# A nanobody against an archaeal glutaredoxin family protein

The target, a glutaredoxin family protein from Archaea: MNVKAYTLSTCIYCMRFKQFMKAQGQEFEYVDVDLLAGDAREAVRRETESICSGCGYPIIVVGDMVIRGFDEPRLREVLGL

The starting nanobody, numbered sequentially along its chain: QVQLQESGGGLVQPGGSLRLSCAASGRIPSYYQMSWFRQAPGKEREFVAVADGRSDDTFYADSVQGRFTVSRDDAKNTVYLQMNSLKPEDTAVYYCAILLFLPGGDFEDYWGQGTQVTVSA

Predicted structure:
């Protein structure tokens, strides 16, 4: 199952999400939005607004589903863990 | 604009302790996080610890878990890093950072200038 997250490199909840995925041995992709600049950052900001309007971080996309923030119970359910 | 001022660095023997402070000034919104990073010569900057600005939530790098404690004083917009059982491997410039959460899912971050911690026999 494809997992992509939009994160901030200094955000506690994003760090907990990354730690959780590694501990479960789950592969995932992520983009630390705070480490992007210029057009790349603006493009990702537009993408995240389209996916989840006004949402804080992390924004976690599993297939067609969007999880707002690090909701461990929801993430376990979606990933069959 | 936010300014950060770190203090409390210095020279200490292995097994010793230091307490770092980071004072934030300027316009601070109600939702923020403050963190510590460190950078040793020739290495990449690495995460050390973070404290949430609205709750008692904290998170630590594995290498410092159980030895370092991050805390905050909301009245002073200050975060502290208590470093116990220091090792030569903890030698680095320690940087404070603040992450501001803004309306509409926006964010800003600011970094301090750093304070040197040297752990040497």

All structures and effects on binding here are computed, and none has been checked by experiment.

## The CDR loops and the target's Thr10

What does R54S do, given that the binder's Arg54 in CDR2 has no steady contact with the target? The design ranks about the same, and the template stays. Serine makes no lasting contact either, which probably explains the tie.

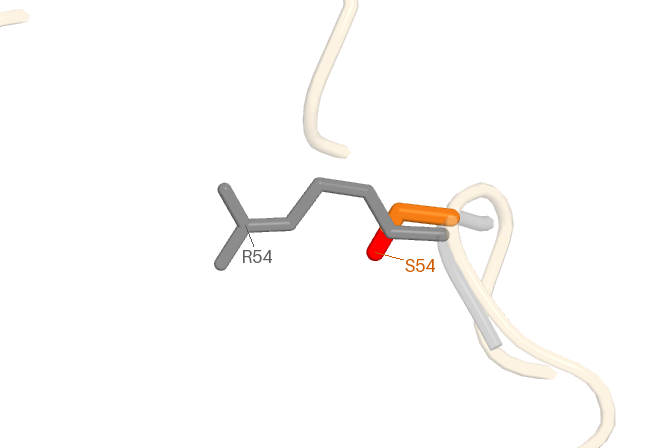
R54S, with the old side chain gray and the new one orange; target residues, blue in these close-ups, are too distant to appear here. The close-ups each come from a single predicted structure, whose polar contacts are dashed; only those that persist from model to model count as bonds in the text.

In CDR3, Leu99 rests against the target's Leu8 and Cys11. How does L99H fare? It ranks higher and becomes the template. Histidine lies against the target's Thr10 and hydrogen-bonds to it, plausibly a good match for that hydroxyl. The binder's Asp57 also gains a bond to the target's Tyr13, while framework Trp111 leaves Thr10.

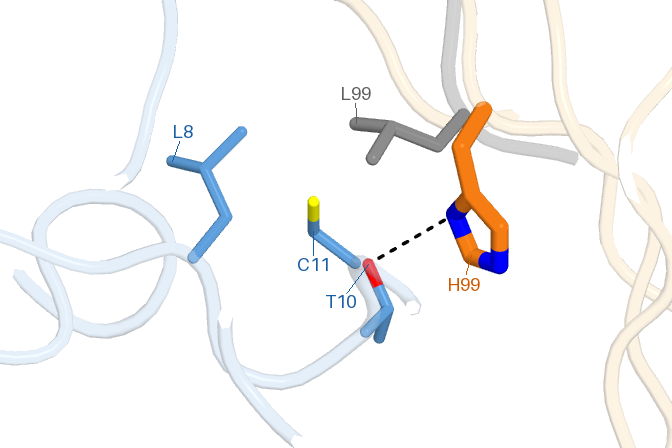
L99H with the target's Leu8, Thr10 and Cys11.

Asp109, also in CDR3, sits near the like-charged Asp34 of the target. What happens with D109T? The modelled interaction gets weaker, so Asp109 stays. Threonine removes the repulsion and finds no steady partner; the contacts do not explain the drop.

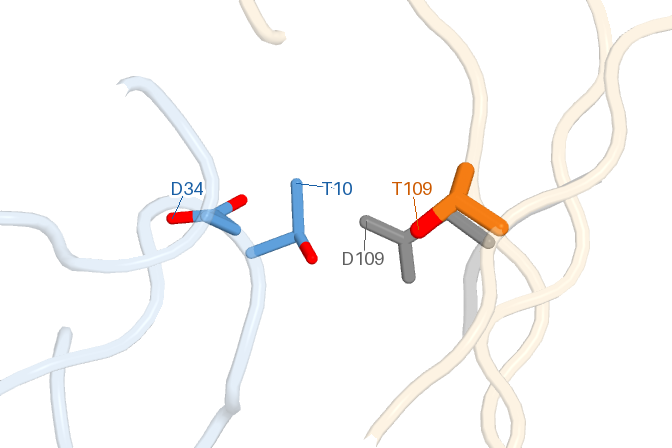
D109T with the target's Thr10 and Asp34.

## CDR2 and CDR3 against the target's helices

What if F59Y, F101S and G104R come together? In CDR2, Phe59 covers the target's Met15, Arg16 and Gln19; in CDR3, Phe101 touches its Leu8, and Gly104 grazes its Arg45, Glu49 and Gly54. The trio underperforms in silico and is dropped. Tyr59 loses Gln19 and Ser101 loses Leu8, while Arg104's backbone bonds to Arg45. Lost packing may outweigh that bond, but no single change can be blamed.

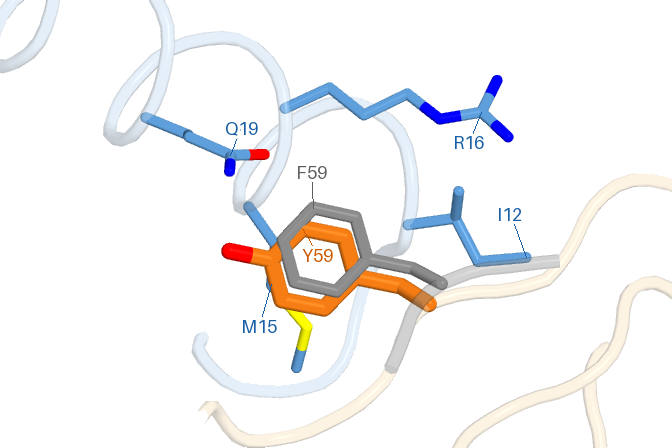
F59Y with the target's Ile12, Met15, Arg16 and Gln19.

CDR3's Phe107 nestles among the target's Leu8, Val33, Asp34, Arg41 and Tyr57. How does the hydroxyl added by F107Y play out? The design ranks lower. Tyrosine hydrogen-bonds to Arg41 but loses Val33, and the binder's Asp57 loses its bond to the target's Tyr13. This partly greasy site may prefer a plain ring.

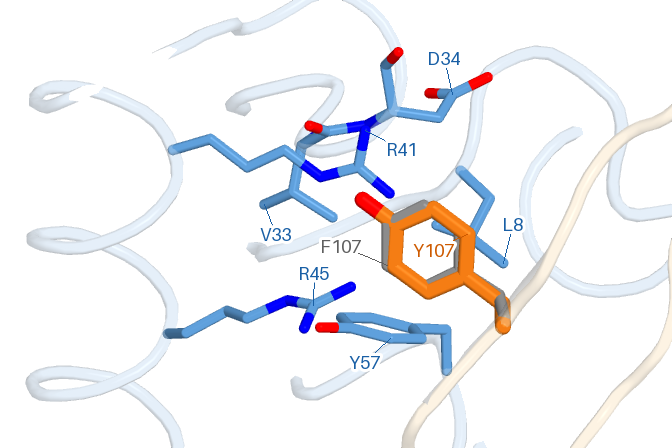
F107Y with the target's Leu8, Val33, Asp34, Arg41, Arg45 and Tyr57.

What about F59D, which puts an acid where the binder's ring meets the target's Met15, Arg16 and Gln19? The modelled interaction gets far weaker. Aspartate touches only the target's Ile12 and forms no salt bridge with Arg16. It is probably too short and polar to cover this helix.

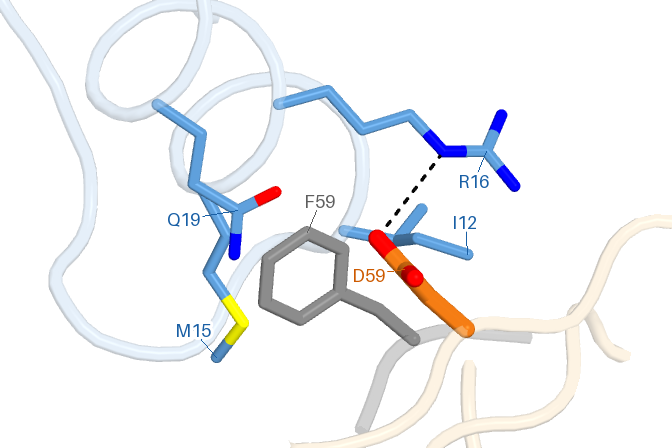
F59D with the target's Ile12, Met15, Arg16 and Gln19.

And F59I, which trades that same ring for a branched hydrocarbon? This design underperforms the template in silico. Isoleucine reaches the target's Ile12, Met15 and Arg16 but misses Gln19, and the binder's Asp57 loses its bond to the target's Tyr13. Hydrophobicity alone seems insufficient.

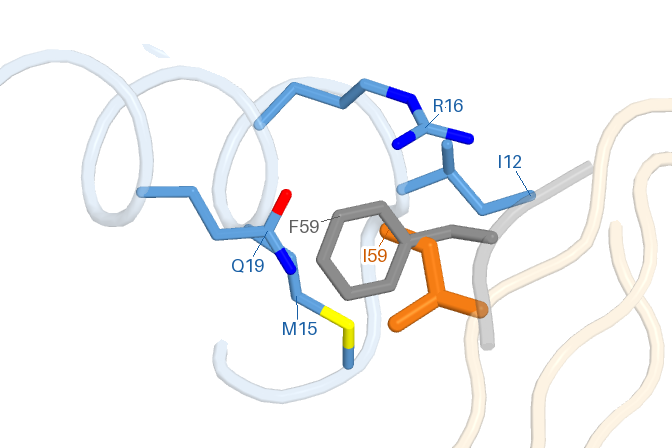
F59I with the target's Ile12, Met15, Arg16 and Gln19.

How do Y31F, H99N and D109Y fare together? CDR1's Tyr31 brushes the target's Tyr13, His99 bonds to its Thr10, and Asp109 lies near its Asp34. The combination ranks lower. Phe31 has no steady contact and Asn99 only skims the target's Leu8 and Thr10, while Tyr109 takes over bonding and packing at Thr10. That handover may not compensate, though the effects cannot be separated.

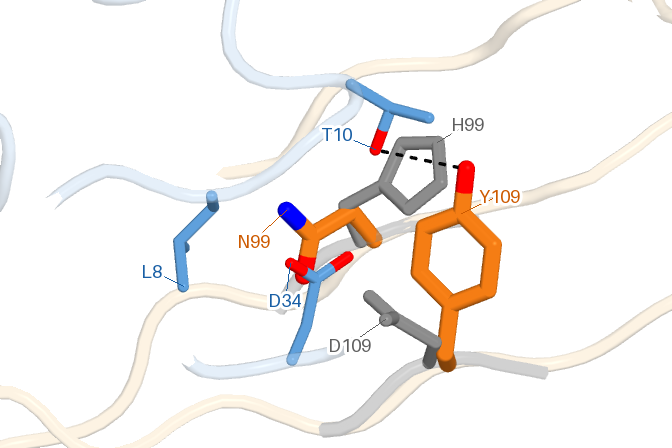
D109Y and H99N with the target's Leu8, Thr10 and Asp34.

CDR2's Asp57 hydrogen-bonds to the target's Tyr13 and forms a salt bridge with its Arg16. What follows when D57N removes the charge? The modelled interaction weakens, and Asp57 stays. Asparagine touches the target's Ile12 and hydrogen-bonds to Arg16, but a neutral amide likely cannot replace the ion pair.

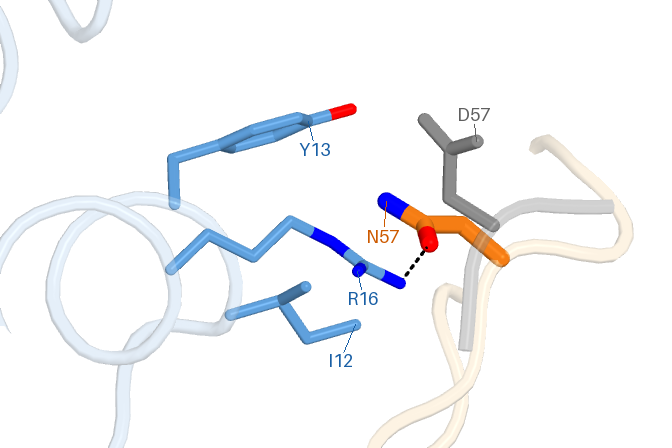
D57N with the target's Ile12, Tyr13 and Arg16.

What comes of S55G, F59W and G105D? CDR2's Ser55 grazes the target's Tyr13, Phe59 covers its Met15, Arg16 and Gln19, and CDR3's Gly105 bonds through the backbone to its Arg45. The design ranks far lower. Yet Trp59 keeps the same partners, Gly55 gives up little, and Asp105 adds bonds to the target's backbone at Gly54, Cys55 and Gly56. The contacts leave the fall unexplained, although burying an acid can be costly.

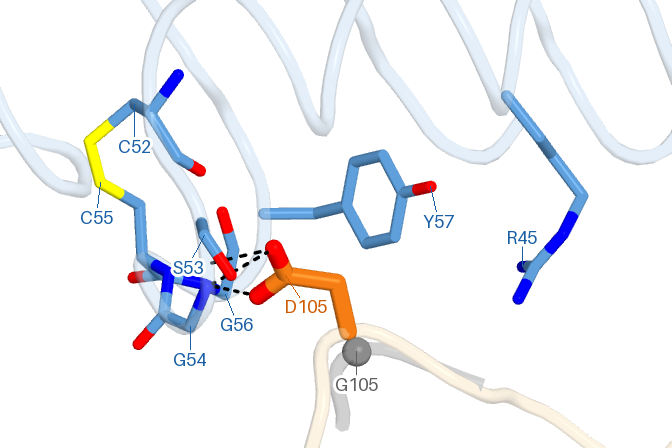
G105D with the target's Arg45 and its stretch from Cys52 to Tyr57.

Thr58 in CDR2 bonds to the target's Arg16 through its backbone, so does T58I matter? It does: the design underperforms in silico. The backbone bond survives, but the binder's Asp57 loses its bond to the target's Tyr13, and Phe59 picks up the target's Ile12. Isoleucine may subtly shift the loop.

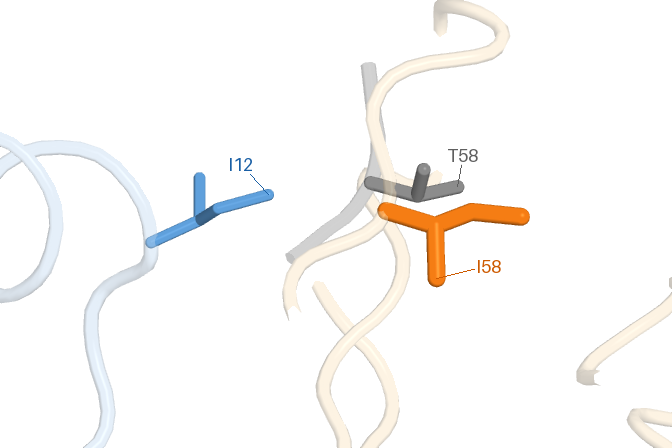
T58I with the target's Ile12.

How does F59M do, putting a flexible chain in place of the binder's ring on the target's Met15, Arg16 and Gln19? It ranks lower, and Phe59 stays. Methionine touches the same residues, so the partners do not explain it; a flat, rigid ring may simply fit better.

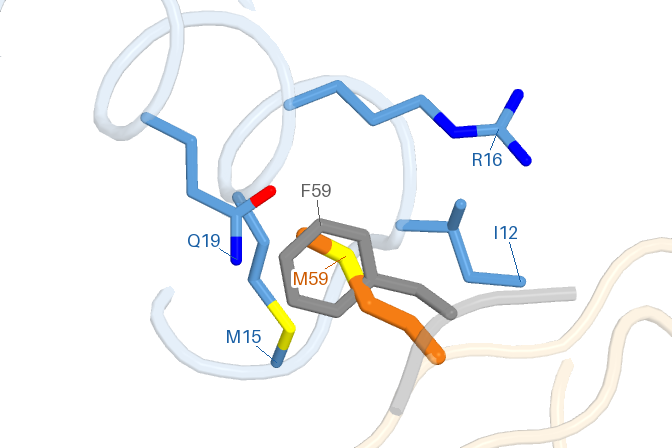
F59M with the target's Ile12, Met15, Arg16 and Gln19.

What about Y31L, G105H and F107Y in one round? The binder's Tyr31 skims the target's Tyr13, Gly105 bonds to its Arg45, and Phe107 fills the site around its Val33. The modelled interaction becomes much weaker. Leu31 has no steady partner, His105 bonds to the target's Glu49 and nearby backbone, and Tyr107 gains hydrogen bonds but leaves the target's Tyr57. F107Y already ranks lower alone, and replacing Gly105 may add strain.

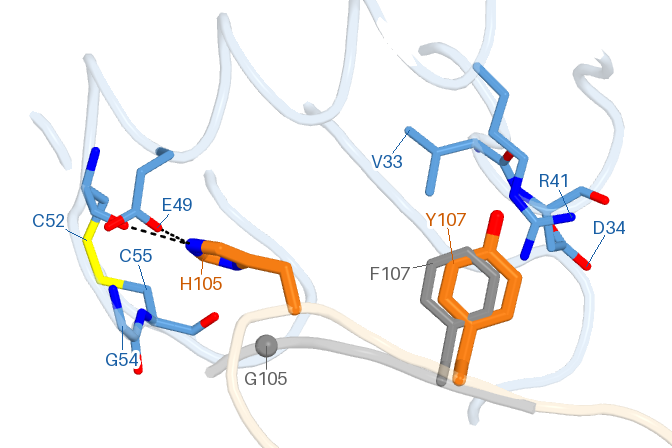
F107Y and G105H with the target's Val33, Asp34, Arg41, Glu49, Cys52, Gly54 and Cys55.

## Around the target's Leu8 to Tyr13

CDR1's Gln33 lies against the target's Ile12 and bonds to its backbone, His99 holds the target's Thr10, and Phe101 touches its Leu8. Where do Q33S, H99S and F101R leave the design? It ranks below the template. Both serines bond to Thr10 without packing, and Arg101 finds no steady partner. The binder's Tyr32 gains contacts, but these may not offset the lost packing.

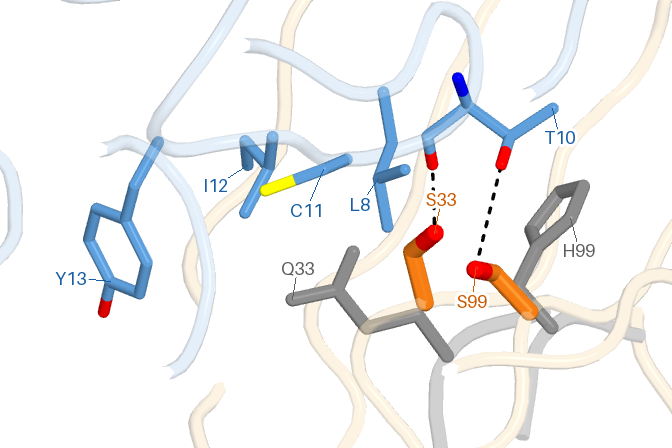
Q33S and H99S with the target's Leu8, Thr10, Cys11, Ile12 and Tyr13.

Val50 in CDR2 rests on the target's Ile12. What does the extra carbon of V50I do? The design outperforms the template in silico and replaces it. Isoleucine has the same partner, so the contacts show no cause, but it may fill the hydrophobic space more snugly.

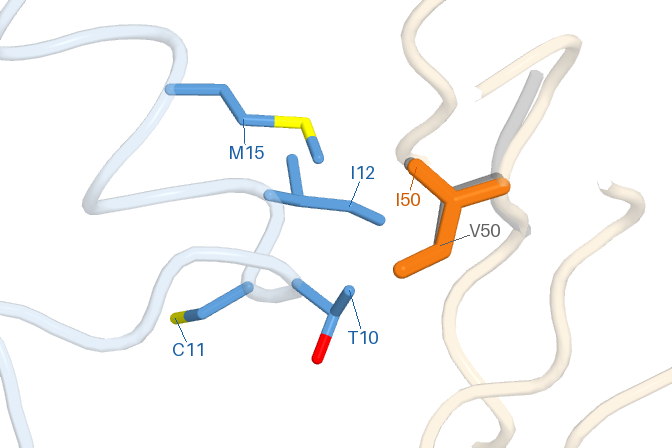
V50I with the target's Thr10, Cys11, Ile12 and Met15.

How do Y32N, H99L and D109T work together? CDR1's Tyr32 has no steady contact, His99 bonds to the target's Thr10, and Asp109 lies near its Asp34. The modelled interaction gets stronger, and all three enter the template. Asn32 makes no steady contact, Leu99 packs against the target's Leu8, Thr10 and Cys11, and Thr109 now meets Thr10. Elsewhere, the binder's Ile50 reaches the target's Cys11 and Met15, and Tyr31 replaces Asp57 in bonding to its Tyr13. Since earlier rounds favor histidine at 99 and aspartate at 109, these changes probably depend on their surroundings, and none earns the credit alone.

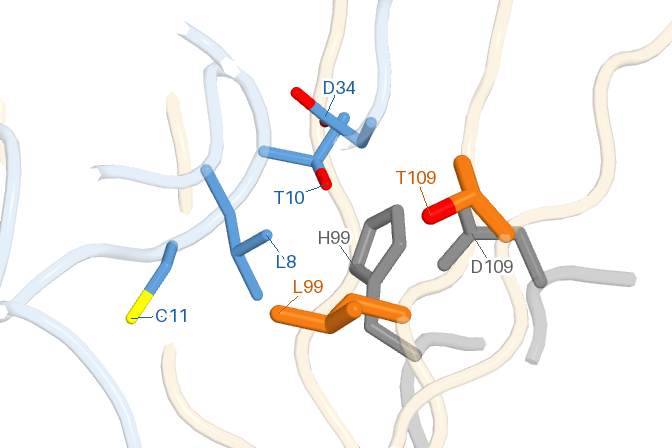
H99L and D109T with the target's Leu8, Thr10, Cys11 and Asp34.

With the binder's Tyr31 now hydrogen-bonded to the target's Tyr13, what does Y31F do? The ranking barely moves, and the template stays. Phe31 only brushes Tyr13, while the binder's Phe101 comes to rest against it, perhaps making up for the lost bond.

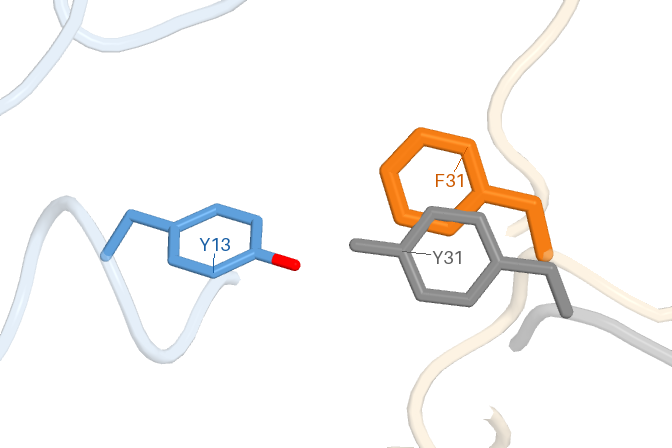
Y31F with the target's Tyr13.

## The whole interface

The best design carries Y32N, V50I and D109T, ranks far higher than the start, and has a confidently predicted interface: QVQLQESGGGLVQPGGSLRLSCAASGRIPSYNQMSWFRQAPGKEREFVAIADGRSDDTFYADSVQGRFTVSRDDAKNTVYLQMNSLKPEDTAVYYCAILLFLPGGDFETYWGQGTQVTVSA

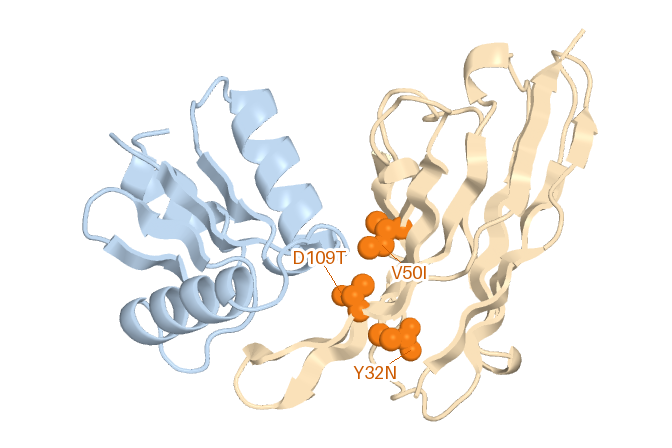
The final complex, target pale blue and binder pale orange, with side chains that differ from the start as orange spheres.

What does this target want from a binder? The predictions favor close hydrophobic cover of its Leu8 to Met15 stretch, supplied by the binder's Ile50, Leu99, Gln33 and Thr109, with framework Phe37, Phe47 and Trp111. Histidine also suits 99, depending on its neighbors. They favor phenylalanine at 59 across the helix bearing the target's Met15, phenylalanine at 107 beside its Val33 and Tyr57, and an acid at 57 facing its Arg16, with threonine kept at 58.

The modelled results argue against an acid or a non-aromatic chain at binder position 59 and a hydroxyl on ring 107. Larger residues at 105 appear only in combinations that rank far lower, so glycine is the safer choice. Extra hydrogen bonds alone do not ensure stronger predicted binding.